# Mutating a helical minibinder against a TubC docking domain protein

The starting design is a 67-residue minibinder whose four helices rest against a largely helical site on its target, a TubC N-terminal docking domain-containing protein from Burkholderiaceae.

Target sequence: MNAGQILSKAQTMGVRLSLNGDVVKMKGPASAIATIKPEIAAHKSAIVAHLQAAAGVPADSIGALIDPNGGVYLPWGPYLSADDVQRMRTELLAMIEQLAALEGWPHKIFDDVMERAVRGPLSDLLPNLSHFHDRITGLKAERDAREVLNRRTWDCD

Starting design: ERRFDSAEELIEYYRRRMRAAVDRGDLPELLRIFKRNLEALARQFPDGYRAYRRRAARSSLLQFLQQ

This is the structural model for those sequences.
């Protein structure tokens, strides 16, 4: 189970997660917390990365202009409010988790990519999103094409 | 294909469309428009496209993934 699935499960169980420094805080029913706690502990670095992105902790700002309210002007891209940035960073992490699952990444590679996504410059946000979206879309297209060829083989029988 | 008088005009045209996609919460559409922007920039204003490629090549995440 990956961090995105764990966070979704926690939400369904009524467990809310937050950060106090590097410590993950849990609020919710005691039995639900006891159930999810081992899964959170097993994926702590990815959980922390997701919570940092959701909290709006700034990534490196090299190449992007940040306004006083936390919004950002992206190179060759639109102005993004602080809420837009938070959503898109969360989407980036979700795409990385999805691709890692599709390609079966070793834990070390996954952890390294997640850390780079959180700590990397905001100017890279759109290029990174575009890269992972293309990779995922390409893998799905390859699977769909193989399924079409398989149906033709079965139909010829 | 729409032709633009300058790279600045091209970028601003696509920036407005990207902002609209952000307003709708449509990330796949945002990324499609972003790609069309880069493709049009590459065709009509190669110097501007090279500037983008130089910045994108400096991303530590994308460099790491290419190894």
């Amino acid at each position: 189970m990956n961090a995105g699935q764990i966070l979704s499960k926690a939400q369904t169980m009524g467990v809310r997660l937050s950060l106090n420094g590097d410590v993950v805080k849990m609020k919710g029913p005691a039995s639900a917390i006891a159930t999810i706690k081992p899964e959170i502990a097993a994926h702590k670095s990815a959980i922390v990365a997701h919570l940092q992105a959701a909290a709006g902790v700034p990534a490196d700002s090299i190449g992007a202009l940040i306004d006083p309210n936390g919004g950002v002007y992206l190179p060759w891209g639109p102005y993004l409010s602080a809420d837009d940035v938070q959503r898109m960073r969360t989407e980036l992490l979700a795409m990385i988790e999805q691709l890692a699952a599709l390609e079966g990444w070793p834990h070390k590679i996954f952890d390294d990519v997640m850390e780079r996504a959180v700590r990397g410059p905001l100017s890279d946000l759109l290029p990174n999103l575009s890269h992972f979206h293309d990779r995922i879309t390409g893998l799905k297209a390859e699977r769909d094409a193989r399924e079409v060829l398989n149906r033709r083989t079965w139909d010829c029988d | 294909e729409r032709r633009f008088d300058s790279a600045e005009e091209l970028i601003e045209y696509y920036r407005r469309r990207m902002r609209a996609a952000v307003d709708r919460g449509d990330l796949p559409e945002l990324l499609r428009i972003f790609k069309r922007n880069l493709e049009a920039l590459a065709r009509q204003f190669p110097d501007g496209y090279r500037a983008y490629r130089r910045r994108a090549a400096r991303s530590s995440l994308l460099q790491f993934l290419q190894q």

Binder helix 1 runs along the target's loop and strand from Trp76 to Leu80 and reaches Asp84. Helix 2 lies across the target helices bearing Met88 and Leu126 to Asp134. Helix 3 flanks target Trp76, the following loop meets Asp124 and Asn128, and helix 4 covers the target surface around Val113, Arg116 and Phe132.

All structures and binding outcomes described here are computational estimates, and none has been measured. Each round tests one binder mutation on the best design so far.

## Round 1: M18F

Met18, in binder helix 1, rests against target Gly77 and Pro78. Replacing it with phenylalanine is computed to be strongly unfavorable, and the mutation is dropped. The ring meets the same residues, but nearby packing is lost, including binder Val22 against target Met88 and binder Leu30 against target Leu126. The rigid ring may wedge the surfaces apart.

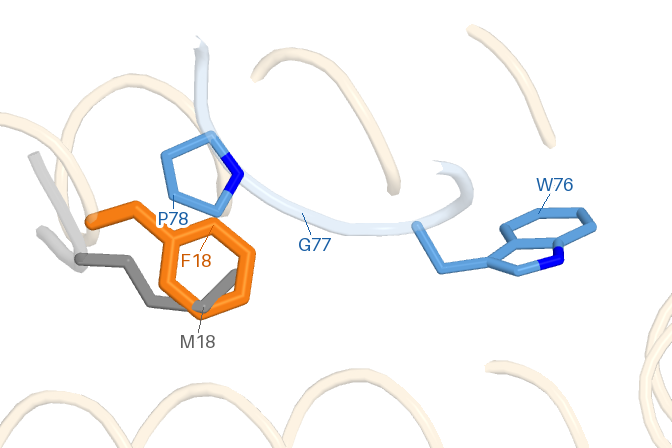
M18F beside target Trp76, Gly77 and Pro78, with the old side chain in gray, the new one in orange and target residues in blue. Each close-up shows one of several predicted models, with close polar atoms joined by dashes; the text counts only contacts that most of the models share.

## Round 2: K35L

Lys35, in binder helix 2, forms a salt bridge with target Asp134. The leucine variant ranks about level with the starting design and is not kept. Leu35 only grazes target Ser130 and Asp134, so the salt bridge appears to contribute little.

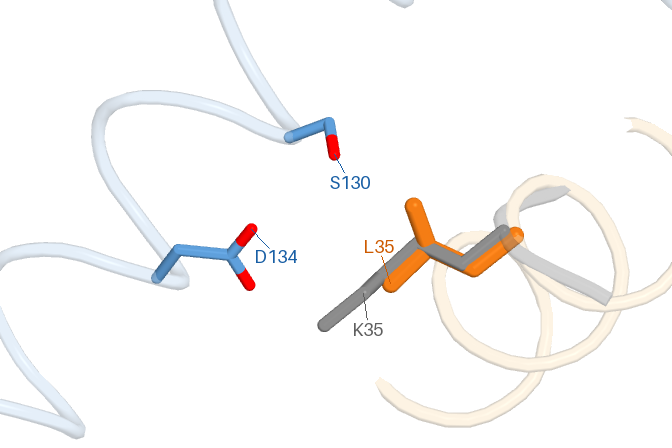
K35L with target Ser130 and Asp134.

## Round 3: I11A

This mutation shortens Ile11, which leans on target Trp76 from binder helix 1. The modelled interaction is essentially unchanged, and isoleucine stays. Ala11 has no consistent contact with the target, suggesting that packing from this position is dispensable.

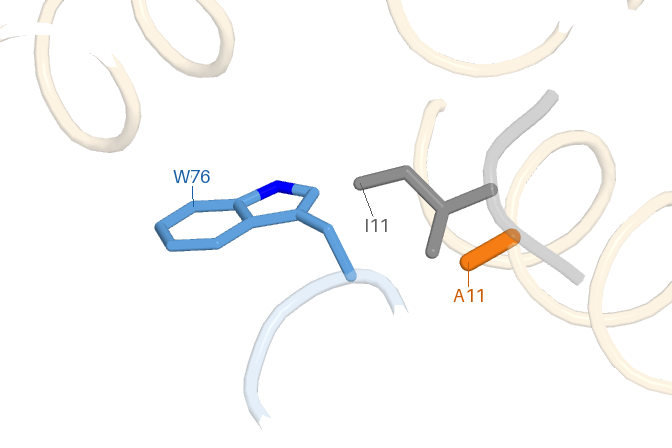
I11A with target Trp76.

## Round 4: L31F

Leu31, in binder helix 2, lies against target Leu129, Ser130 and His133. Phenylalanine scores about the same and is not adopted. Its ring additionally reaches target Met95 and Leu126, while binder Leu27 loses contact with target Leu129. The gain and loss may cancel.

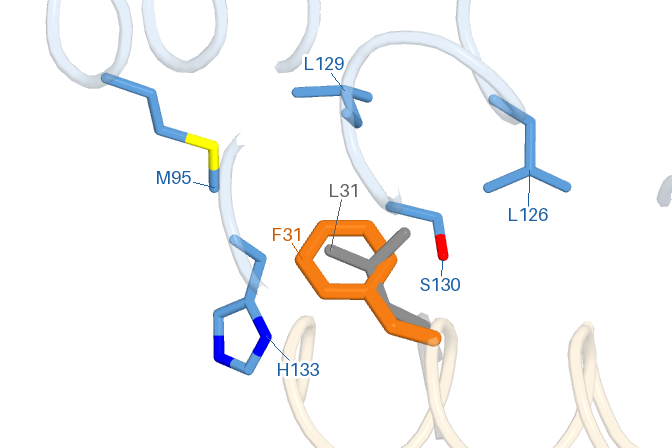
L31F among target Met95, Leu126, Leu129, Ser130 and His133.

## Round 5: L27Q

Binder Leu27, a turn earlier in helix 2, touches target Glu91, Met95 and Leu129. Glutamine is computed to be neutral, so leucine remains. Gln27 retains only the Glu91 contact, which implies that hydrophobic packing here is not essential.

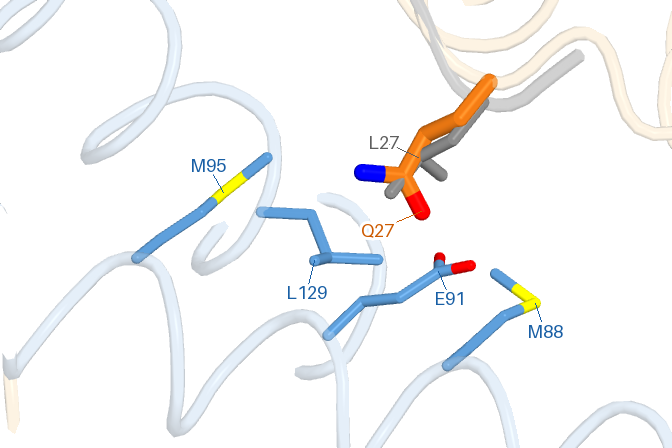
L27Q with target Met88, Glu91, Met95 and Leu129.

## Round 6: F34W

Phe34, in binder helix 2, sits on target Leu126, Pro127 and Ser130. With tryptophan, the modelled interaction gets stronger, and this becomes the best design so far. Trp34 preserves that packing and adds a hydrogen bond to the backbone of target Trp76. The indole NH, a donor that phenylalanine lacks, plausibly explains the gain, although contacts also shift elsewhere.

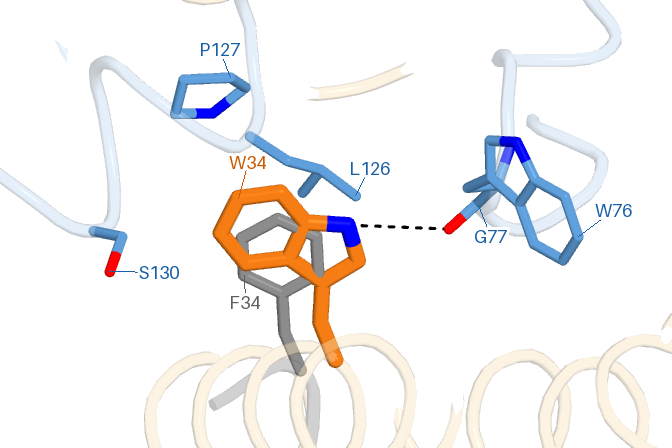
F34W with target Trp76, Gly77, Leu126, Pro127 and Ser130.

## Round 7: R19Y

Arg19, in binder helix 1, hydrogen-bonds to the backbone of target Tyr79 and forms a salt bridge with Asp84. The tyrosine variant scores far below the F34W design and is discarded. Tyr19 keeps the backbone bond and lies against target Pro78 and Tyr79, but the salt bridge disappears, as does binder Trp34's hydrogen bond. Aromatic packing apparently cannot replace a positive charge facing Asp84.

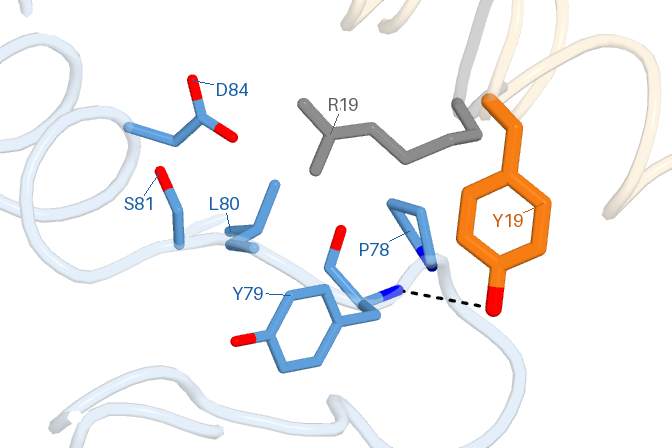
R19Y with target Pro78, Tyr79, Leu80, Ser81 and Asp84.

## Round 8: F64M

Phe64, in binder helix 4, covers target Asp112, Val113 and Arg116. Methionine ranks lower, and phenylalanine is retained. Met64 reaches the same residues, so the contacts alone do not explain the result. A broad, rigid ring may fit this helical surface better than a flexible chain.

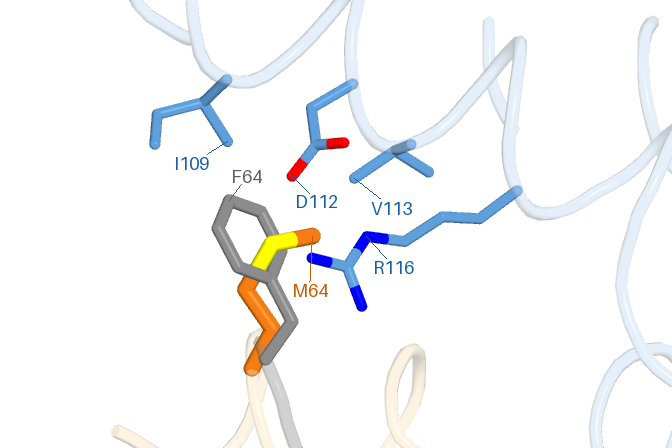
F64M with target Ile109, Asp112, Val113 and Arg116.

## Round 9: M18I

Binder Met18, still against target Gly77 and Pro78, is changed to isoleucine. The modelled interaction gets weaker, so methionine stays. Ile18 contacts only Pro78; binder Leu30 also leaves target Met88, and binder Trp34 loses its hydrogen bond. A shorter, β-branched side chain probably follows the target strand less closely.

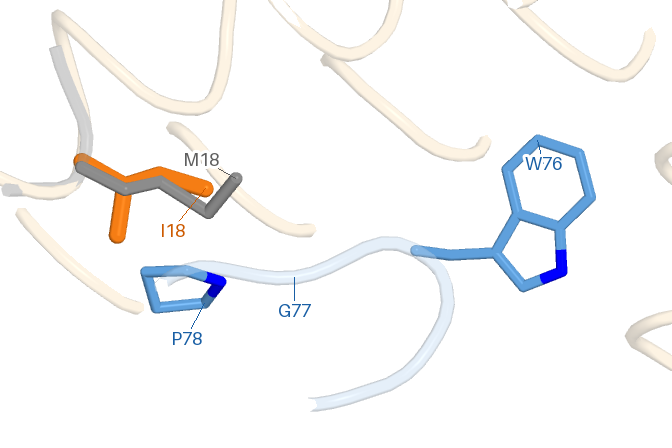
M18I beside target Trp76, Gly77 and Pro78.

## Round 10: S59N

Ser59, in the binder loop before helix 4, now hydrogen-bonds to target Asp124. Asparagine is computed to be favorable, and S59N is carried forward with F34W. Asn59 rests against Asp124 and hydrogen-bonds to target Asn128, so its longer amide side chain may span this polar patch better. New packing elsewhere could also contribute: binder Arg15 meets target Tyr73 and Pro78, and binder Arg55 meets target Trp76.

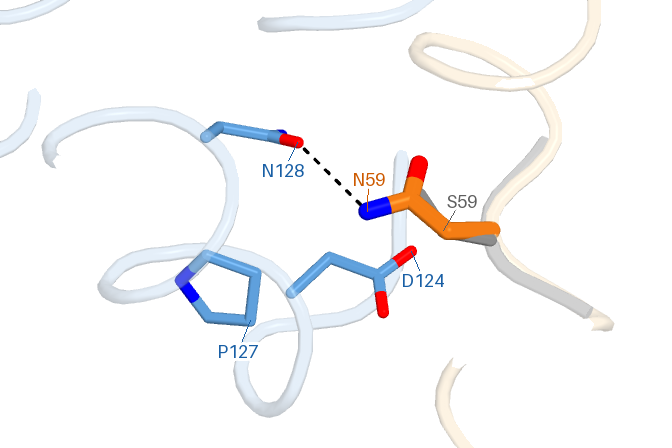
S59N with target Asp124, Pro127 and Asn128.

## Round 11: L62F

Leu62, in binder helix 4, contacts target Pro127 and His131. Phenylalanine ranks alongside the best design so far and is not taken up. Phe62 adds target Asn128, but binder Leu65 loses target Trp105 and binder Arg15 loses target Tyr73. The extra bulk seems merely to redistribute packing.

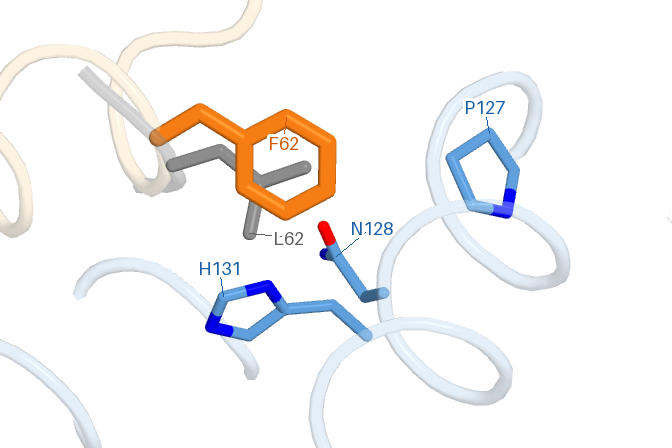
L62F with target Pro127, Asn128 and His131.

## Round 12: P28V

Pro28, early in binder helix 2, just brushes target His133. Valine leaves the modelled interaction much as it was, and proline is kept. Val28 sits more fully against His133, but this added contact is apparently too minor to matter.

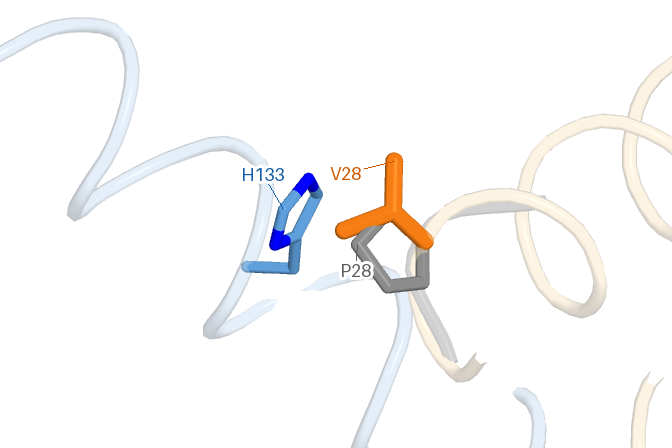
P28V beside target His133.

## Round 13: V22T

Val22, in binder helix 1, touches target Leu80 and Asp84. Threonine, similar in shape but polar, scores about equally and is not adopted. Thr22 stays against Asp84 and loses Leu80, suggesting that this hydrophobic contact is not critical.

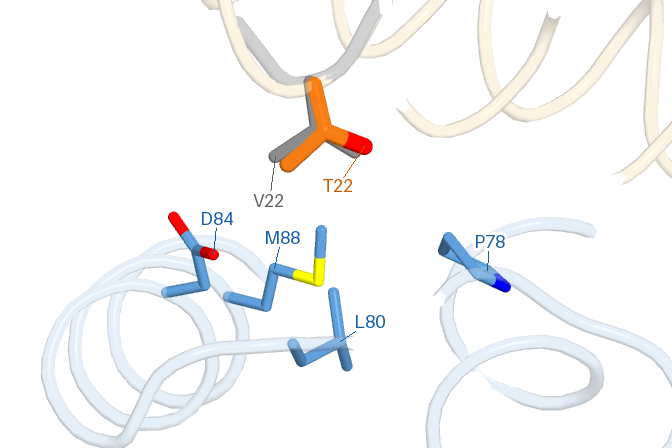
V22T, with the old binder laid onto the new pose, near target Pro78, Leu80, Asp84 and Met88.

## Round 14: M18F

Phenylalanine again replaces binder Met18 over target Gly77 and Pro78, now with F34W and S59N present. The variant scores below the best design so far and is set aside. This time Phe18 loses the strand contacts and only skims target Trp76, while binder Leu30 again parts from target Leu126. The ring still seems difficult to accommodate.

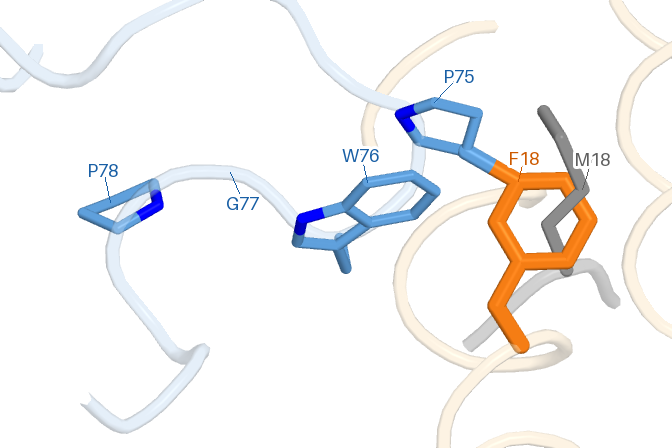
M18F with target Pro75, Trp76, Gly77 and Pro78.

## Round 15: K35H

Binder Lys35, paired with target Asp134, is changed to histidine. The computed effect is neutral, and lysine remains. His35 exchanges the salt bridge for a hydrogen bond to target Ser130. Together with K35L, this suggests that the position needs no charge.

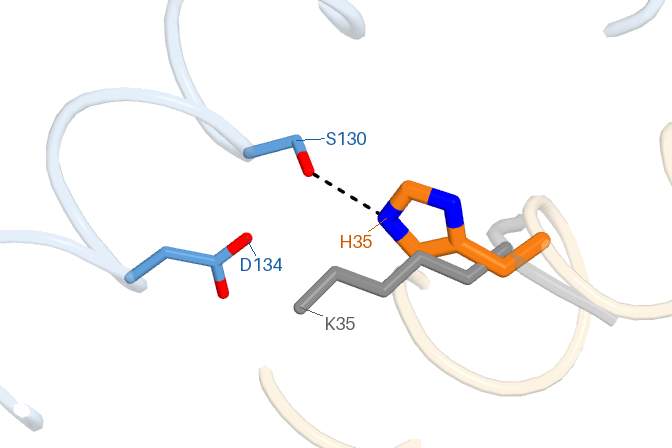
K35H with target Ser130 and Asp134.

## Round 16: M18R

Arginine puts a long, charged side chain where binder Met18 covers target Gly77 and Pro78. The design ranks lower and is not kept. Arg18 makes only glancing contact with target Pro75, Trp76, Gly77 and Leu126, and binder Ile11 and Asn37 lose their interactions with Trp76. Flexibility alone seems insufficient, perhaps because a charge is costly to bury here.

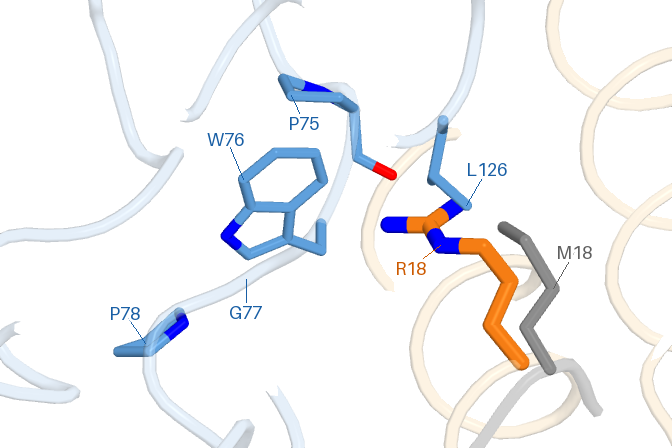
M18R among target Pro75, Trp76, Gly77, Pro78 and Leu126.

## Round 17: L31K

Binder Leu31, resting on target Leu129, Ser130 and His133, becomes lysine. The modelled interaction gets much weaker, so leucine stays. Lys31 still touches Leu129 and hydrogen-bonds to His133, but it loses Ser130, and binder Leu27 separates from target Leu129. Since phenylalanine is tolerated, the likely problem is a charge in a largely nonpolar setting.

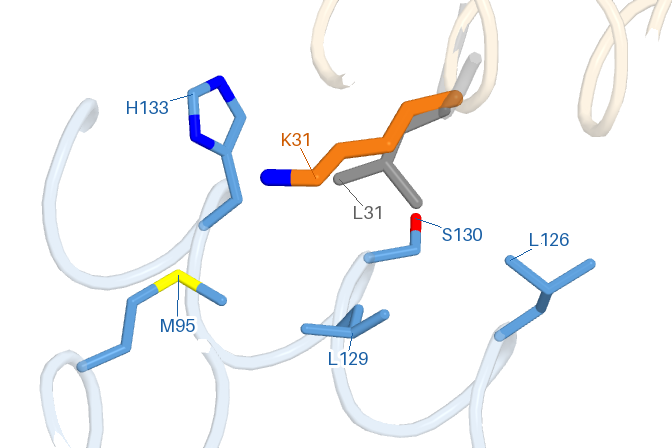
L31K among target Met95, Leu126, Leu129, Ser130 and His133.

## Round 18: A51Q

Ala51, in binder helix 3, now makes only marginal contact with target Trp76. Glutamine scores on a par with it and is not carried forward. Gln51 lies against Trp76, but as with I11A, altering this packing seems to have little effect.

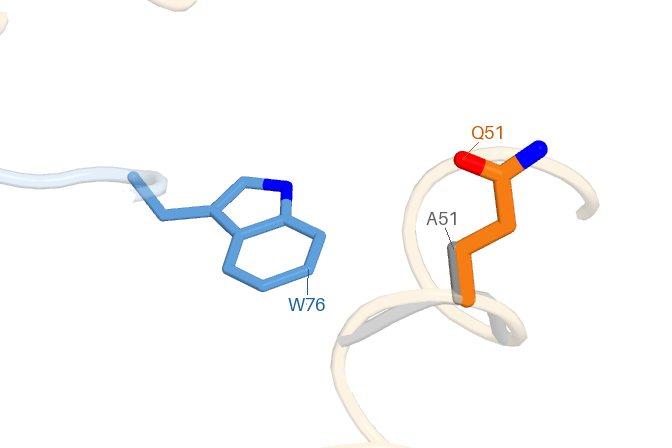
A51Q beside target Trp76.

## The final design

The best design overall comes from round 10 and carries F34W and S59N. It ranks far higher than the starting design, and its interface is predicted with confidence.

Final sequence: ERRFDSAEELIEYYRRRMRAAVDRGDLPELLRIWKRNLEALARQFPDGYRAYRRRAARNSLLQFLQQ

In this model, binder Arg55 also hydrogen-bonds to target Ser123 and forms a salt bridge with Asp124. Binder Trp34 keeps its packing, but its hydrogen bond to target Trp76 is no longer evident, so that explanation for its benefit remains tentative.

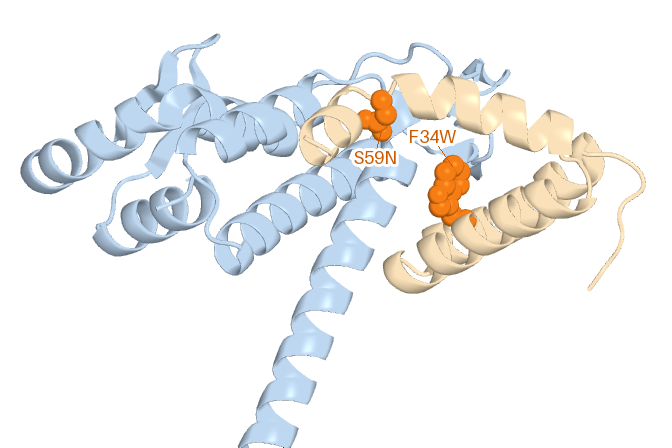
The final complex, with the target in pale blue, the binder in pale orange and the side chains that differ from the start as orange spheres.

## What this target wants from a binder

Along the target strand, the predictions favor a flexible, unbranched, nonpolar side chain over Gly77 and Pro78, supplied by binder Met18. Beside it they favor binder Arg19, which engages both the target's Tyr79 backbone and Asp84.

On the target helices, they favor a hydrophobic residue at binder position 31 against Leu129, tryptophan at 34 over Leu126 and Pro127, and phenylalanine at 64 against Val113 and Arg116. Asparagine at binder position 59 is preferred to serine beside target Asp124 and Asn128. Binder Leu30, Asn37, Leu61 and Leu65 also line the interface, but their importance is untested.

Binder positions 11, 22, 27, 28, 35, 51 and 62 tolerate the mutations tried, and added contacts there bring no computed gain. The predictions disfavor a ring, β-branch or positive charge at 18, exchanging the charge at 19 for tyrosine, lysine at 31, and giving up the ring at 64 for methionine.